Biochemist: A tryptophan sits in a loop between the helices of this site, on a YqcC family protein from Neptunicella marina. Our binder is a nanobody, numbered sequentially along its chain.

Target: MNDKDIYLITKYLLTELERHLVASHKWQIAPLDIHQLNSTAPFSCDVMPFENWLQFIFIPKMHVLVDAKHPLPSNMQLLPMAEQSWAGESNLQALLSVLEQFDLHYAGDNA

Starting nanobody: QVQLQESGGGLVQAGGSLRLSCAASAAGFIIYQMGWYRQAPGKERAAAAAAYYGGVTVAADSVKGRFTISRDNAKNTVYLQMNSLKPEDTAVYYCAALAVGGEILGYWGQGTQVTVSS

Structure prediction before any mutation:
């Protein structure tokens, strides 16, 4: 399919993800501790709360890939992580739907 | 490397306004987050407002409705419009940036003093 479509879709989904994280009170404005972020950047999201990993690792790196039109990750499985991390929380349907859209659009090549 | 240039601080009477600006220069990086953080004497540095590359802005509850952050991605510049200033807003205001490229880098400005007299 058209390369423009995947980068445009990803940019839209990133914007929607940011908006819904803010609306769900999962976006923090706390002071930047950049040394800590750099010490955890190569680690999986299991070393920090999932919403912090989304805000500080996933979203910024995806913006870099989209702007440079670099290959995008596959097989993200963001929805399962969210369902585990936010189990028992209500009123997250819009946020979970955005994460599901990421997973659907970026199904892995191992399929 | 990212470099930050702050301006706009000063002395103002309570009820007055100030506008802070911060320009970032970064080759090879997206400046993902630019924000303003403040530190009053004897207190910890606290977030005031931040603007993100994708267009989201957030503000701390203590300044909502009074402070407005805006961002010009083309210039990598963020502005903080501070209205209805109170003596409690007296602090050193730091611009901060989160730059993303092959790695994530964070930078703090030198700070600019804002003093609100009663």

Structural biologist: That tryptophan is W27. The binder's CDR2 meets it and the neighbouring helices, CDR1 lies against the target's I59 to V64, and CDR3 reaches the target's I34, L37 and K61. Every structure and binding effect here is computed rather than measured.

Biochemist: Each mutant builds on the best so far, the working design. What happens to binding with I104R, in CDR3?

Structural biologist: It is predicted to weaken. Isoleucine packs against the target's K61, and its backbone hydrogen-bonds to N38. With arginine, no reliable pose emerges; a positive charge beside that lysine may be unwelcome.

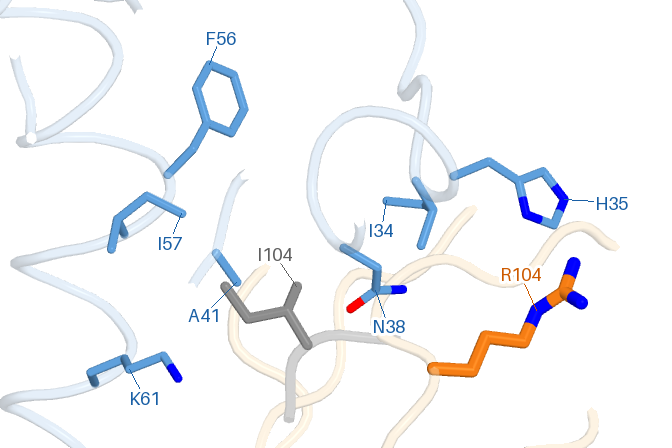
I104R overlaid on the earlier pose near target N38 and K61, with the old side chain gray, the new one orange and target residues blue. Each close-up shows one of several predicted models, with close polar atoms joined by dashes; only those that persist from model to model count as bonds in the text.

Biochemist: How would you classify Y53F+V56T, both in CDR2?

Structural biologist: Affinity-reducing, by prediction. Phenylalanine keeps the target's H63 but, lacking a hydroxyl, loses D67. Threonine gains hydrogen bonds to the target's E18 while giving up valine's packing on R19 and V22. The binder's I104 also loses its backbone bond. Either substitution could be responsible.

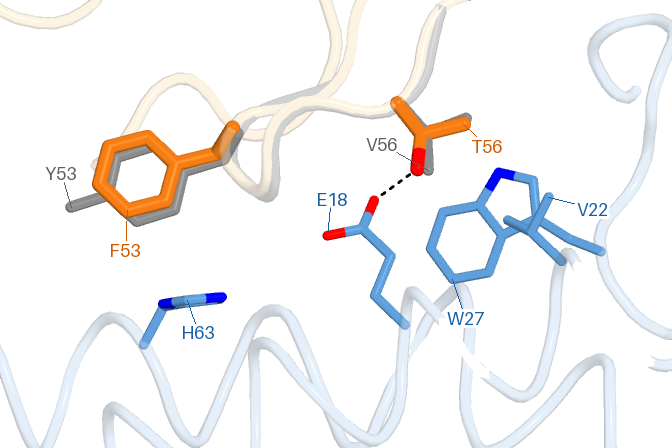
Y53F+V56T near target E18, V22 and H63, with the old binder overlaid on the new pose.

Biochemist: After Q33L+Y52W, in CDR1 and CDR2, does it bind more or less tightly?

Structural biologist: Far less tightly, the prediction says. Originally Q33 grazes the target's F56 and Y52 rests against W27. The mutant has no convincing pose, so we cannot separate losing a polar amide from enlarging a ring.

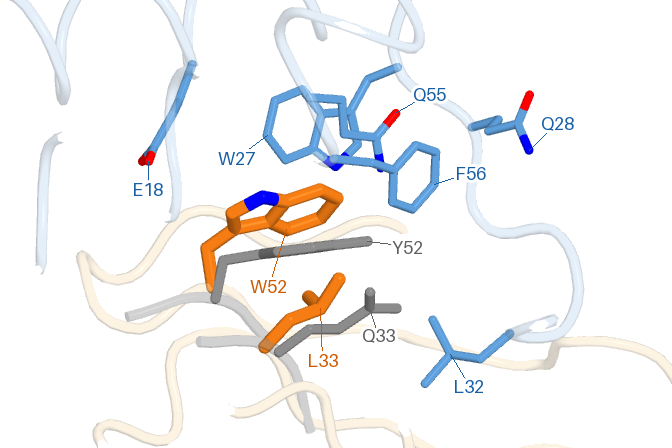
Q33L+Y52W overlaid on the earlier pose near target W27 and F56.

Biochemist: What does I104Y+G106F, both in CDR3, do to the interaction?

Structural biologist: It tightens it in the model, making this the working design. Y104 trades the target's K61 and N38 for packing on L37 and I57, and hydrogen-bonds to I57's backbone. F106 covers the target's P31, where glycine only brushed I34. Framework Y37 also gains a bond to the target's I29 backbone. Both rings plausibly bury nonpolar surface, though they share the credit.

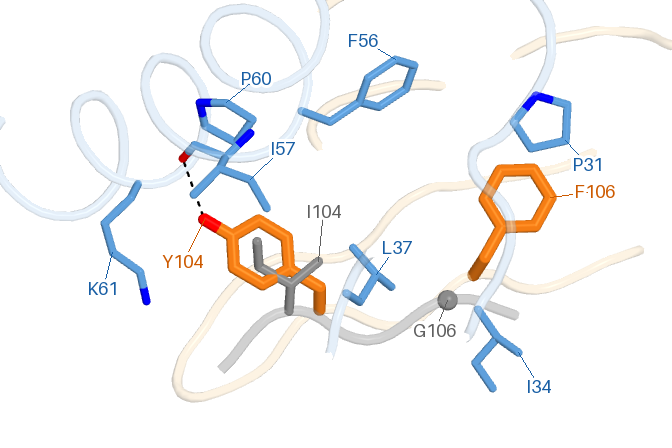
I104Y+G106F with target P31, L37 and I57.

Biochemist: Where does I30L, in CDR1, land relative to that design?

Structural biologist: Above it in predicted binding, so we keep it. Isoleucine touches the target's H63, V64 and D67; leucine touches only V64, while the binder's Y32 gains W27. Moving the side chain's branch outward may let the loop settle, but the contacts alone don't establish why.

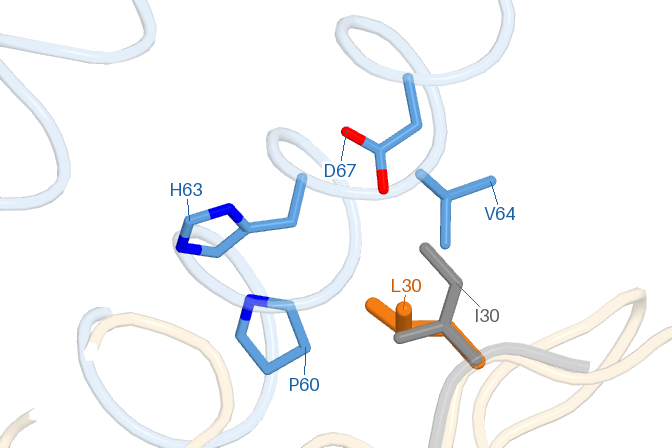
I30L with target H63, V64 and D67.

Biochemist: Is V58L, in CDR2, tolerated without loss of affinity?

Structural biologist: No, predicted affinity falls. Valine fits against the target's V22 and I29, whereas leucine leaves both for W27. The longer side chain seems a poorer fit for that nonpolar patch.

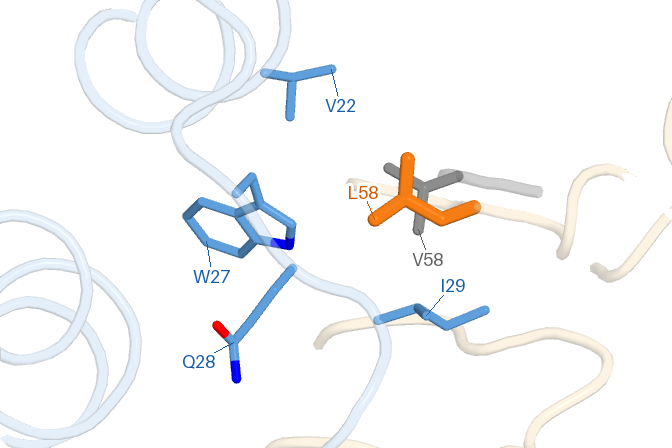
V58L with target V22, W27 and I29.

Biochemist: What happens if we go with Y52M?

Structural biologist: Computed binding gets much weaker. In the working design, this tyrosine both packs against the target's W27 and hydrogen-bonds to it. Methionine has neither ring nor hydroxyl, and yields no dependable pose.

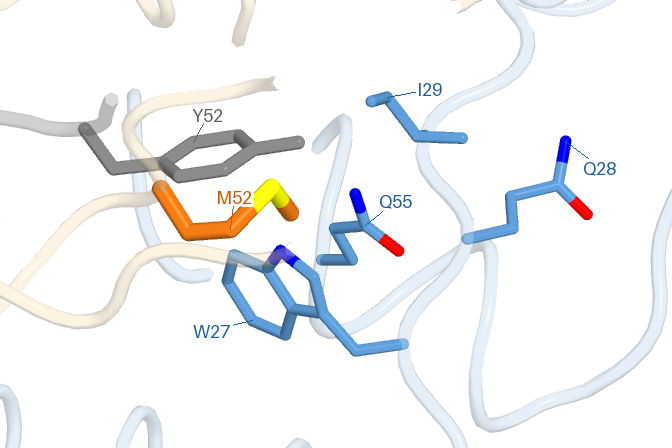
Y52M overlaid on the earlier pose near target W27 and I29.

Biochemist: And how would you classify Y52V?

Structural biologist: Strongly affinity-reducing in the prediction, again without a trustworthy pose. Valine is short and cannot replace tyrosine's hydrogen bond to the target's W27. Hydrophobicity alone appears insufficient here.

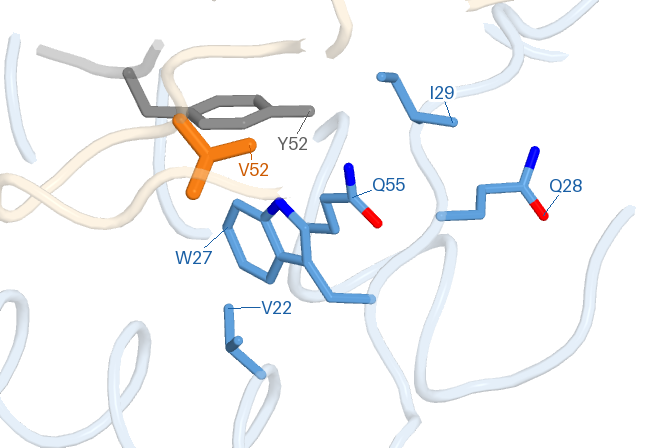
Y52V overlaid on the earlier pose near target V22 and W27.

Biochemist: Does Y104F bind more or less tightly?

Structural biologist: Much less tightly, as modelled. Phenylalanine keeps the target's L37 and I57, adds F56, P60 and K61, and restores the backbone bond to N38. But the bond to I57's backbone goes, as does the binder's Y32 contact with W27. The hydroxyl may position the ring in this design, which extra packing doesn't make up for.

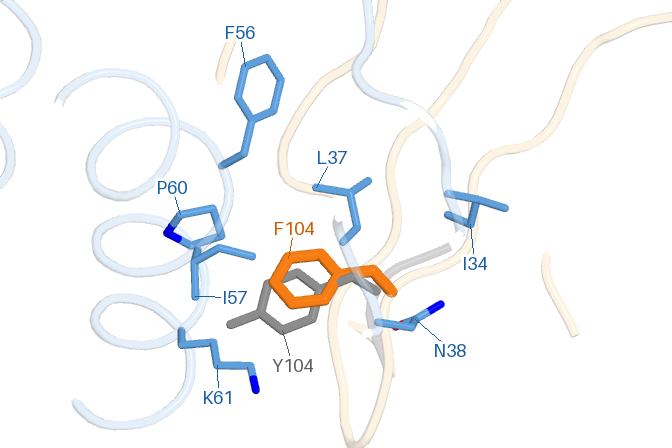
Y104F with target L37, F56, I57 and K61.

Biochemist: What does Y53L do to the interaction?

Structural biologist: It is expected to loosen it greatly. Leucine still meets the target's H63 but loses both packing and hydrogen bonding with D67, having nothing to offer a carboxylate. Elsewhere, contacts shuffle, and the binder's Y32 comes off W27.

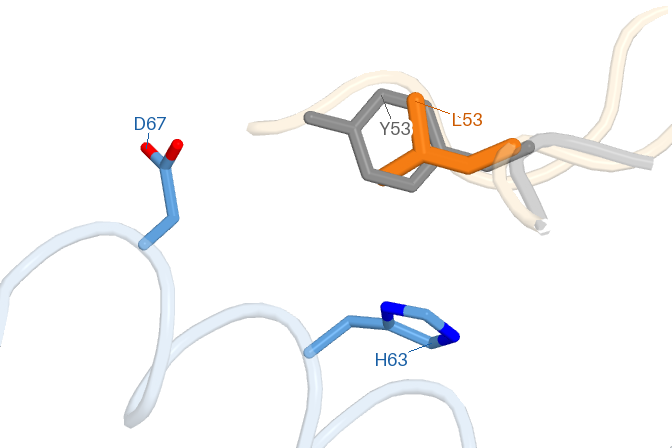
Y53L with target H63 and D67.

Biochemist: Where does Y53A land?

Structural biologist: Far below the working design, by prediction. Alanine holds neither H63 nor D67 on the target. The binder's Y104 gains contacts, but Y32 leaves W27, Y52 loses its bond there, and A50 leaves I29. That suggests Y53 steadies the wider interface.

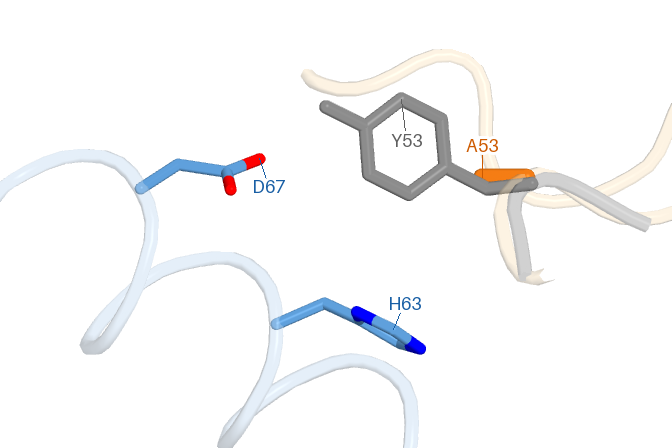
Y53A with target H63 and D67.

Biochemist: Is V58L+E103D, in CDR2 and CDR3, tolerated?

Structural biologist: No, computed affinity drops. Leucine again swaps the target's V22 and I29 for W27. E103 has no lasting contact, and aspartate merely skims the target's N38. The result resembles V58L alone, with no sign of rescue.

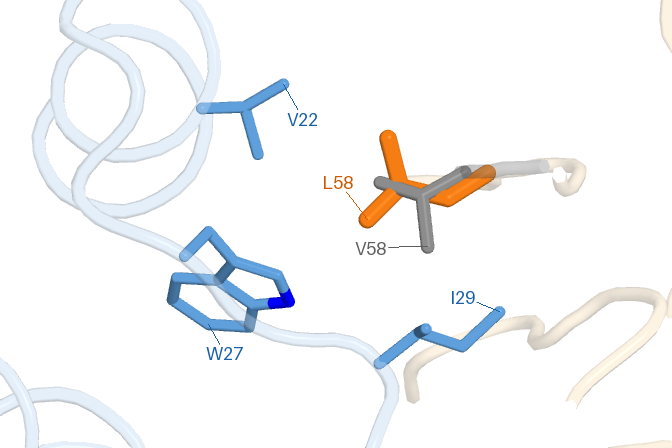
V58L with target V22, W27 and I29.

Biochemist: What happens to binding with F106D?

Structural biologist: The prediction is a sharp decline, with no credible pose. Phenylalanine lies against the target's P31, a nonpolar ring that would give a buried carboxylate no compensation for shedding water.

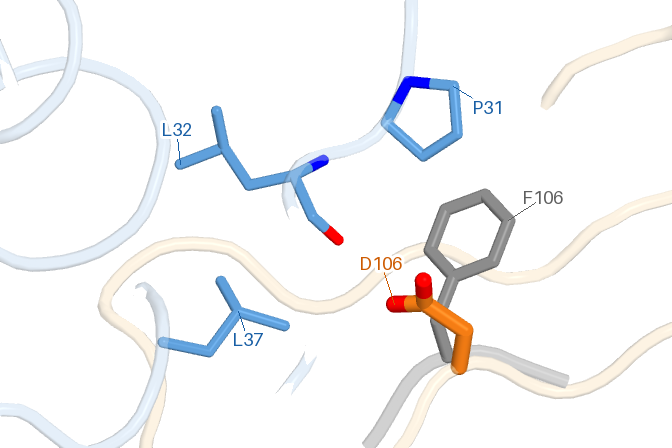
F106D overlaid on the earlier pose near target P31 and L32.

Biochemist: How would you classify E103D+F106M?

Structural biologist: As strongly affinity-reducing, in the model. Position 103 stays clear of the target, and methionine retains P31. Yet the binder loses Y32's packing and Y52's bond with W27, plus A50's contact with I29. A flexible chain may brace the interface less well than a ring, although this pair doesn't isolate that.

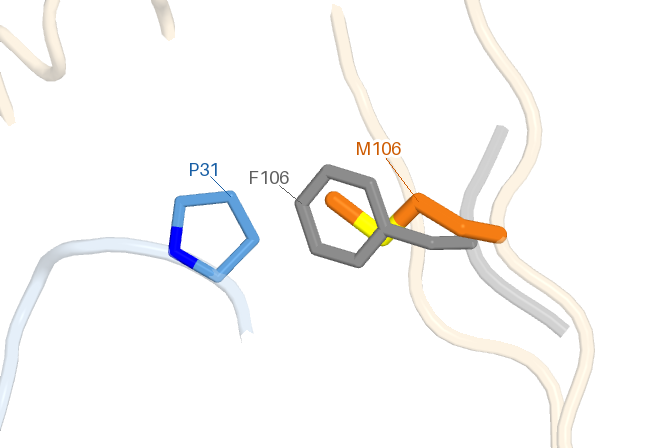
F106M with target P31.

Biochemist: After L98Y, in CDR3, is binding tighter or looser?

Structural biologist: Tighter, it is predicted, and this becomes the working design. Leucine hardly reaches the target's F56 and P60. Tyrosine packs on L37 and F56 and hydrogen-bonds to F56's backbone, apparently filling underused space. The binder's Q33 and Y37 gain contacts with the target's I29, and L105 with I34. That seems to outweigh the losses: A50 on I29, V100 on V64, and Y104's bond to I57.

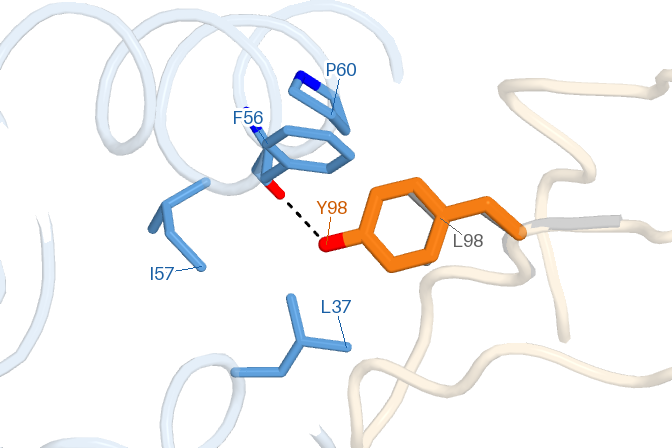
L98Y with target L37, F56 and P60.

Biochemist: What does E103D do on its own?

Structural biologist: Nothing notable; the predicted interaction holds, and we keep glutamate. Neither acid engages the target steadily, so shortening it probably matters little, even though the binder's V56 picks up R19.

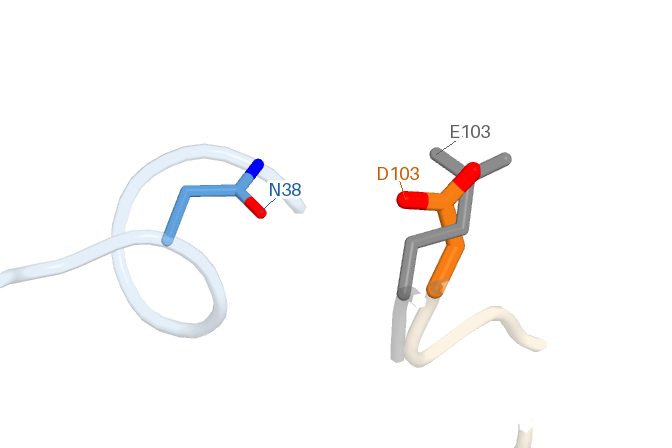
E103D near target N38.

Biochemist: Where does Y52R land?

Structural biologist: Far below the working design in predicted binding. Arginine can stack on tryptophan in principle, but here no reliable pose forms. A flexible, charged chain seems unable to reproduce tyrosine's packing and hydrogen bond with the target's W27.

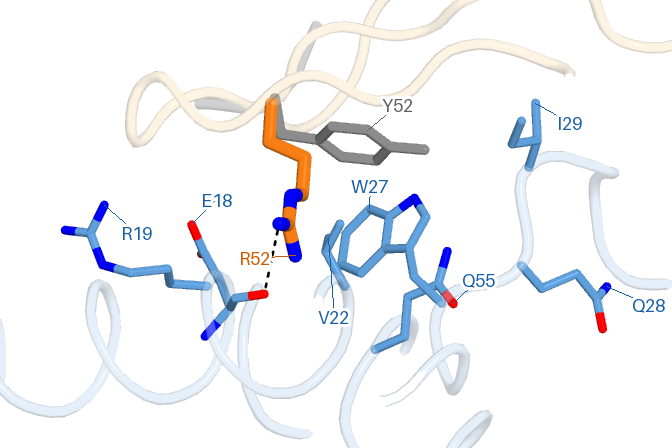
Y52R overlaid on the earlier pose near target R19 and W27.

Biochemist: Which design is best overall?

Structural biologist: The one carrying I30L+L98Y+I104Y+G106F. It is predicted to bind far better than the start, with a confidently modelled interface.

Final nanobody: QVQLQESGGGLVQAGGSLRLSCAASAAGFLIYQMGWYRQAPGKERAAAAAAYYGGVTVAADSVKGRFTISRDNAKNTVYLQMNSLKPEDTAVYYCAAYAVGGEYLFYWGQGTQVTVSS

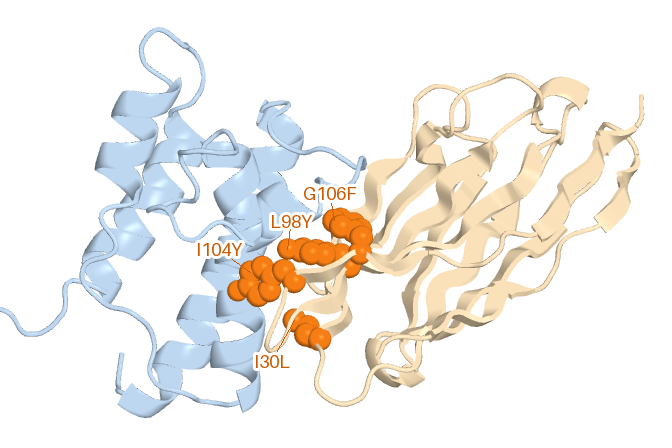
The final complex, with the target pale blue, the binder pale orange and side chains that differ from the start as orange spheres.

Biochemist: So what does this target want from a binder?

Structural biologist: The predictions favor aromatic rings on its nonpolar surfaces, often with a hydroxyl that finds a partner. In CDR2, that means Y52 against the target's W27 and Y53 across H63 and D67. In CDR3, it means Y98 on the target's L37 and F56, Y104 on I57, and F106 on P31 and F56. The binder's Y32 and Y37, never varied, also combine packing with hydrogen bonds, to the target's E18 and I29 respectively.

Around those rings, the models prefer leucine at binder position 30, against the target's V64, and compact valine at 58, against V22 and I29. Position 103 accepts either acid. They disfavor replacing Y52 or Y53, removing the hydroxyl at 104, lengthening 58, and placing arginine at 104 or aspartate at 106. Nor does touching more target residues guarantee better predicted binding: the side chain's shape and polar partners seem to matter more.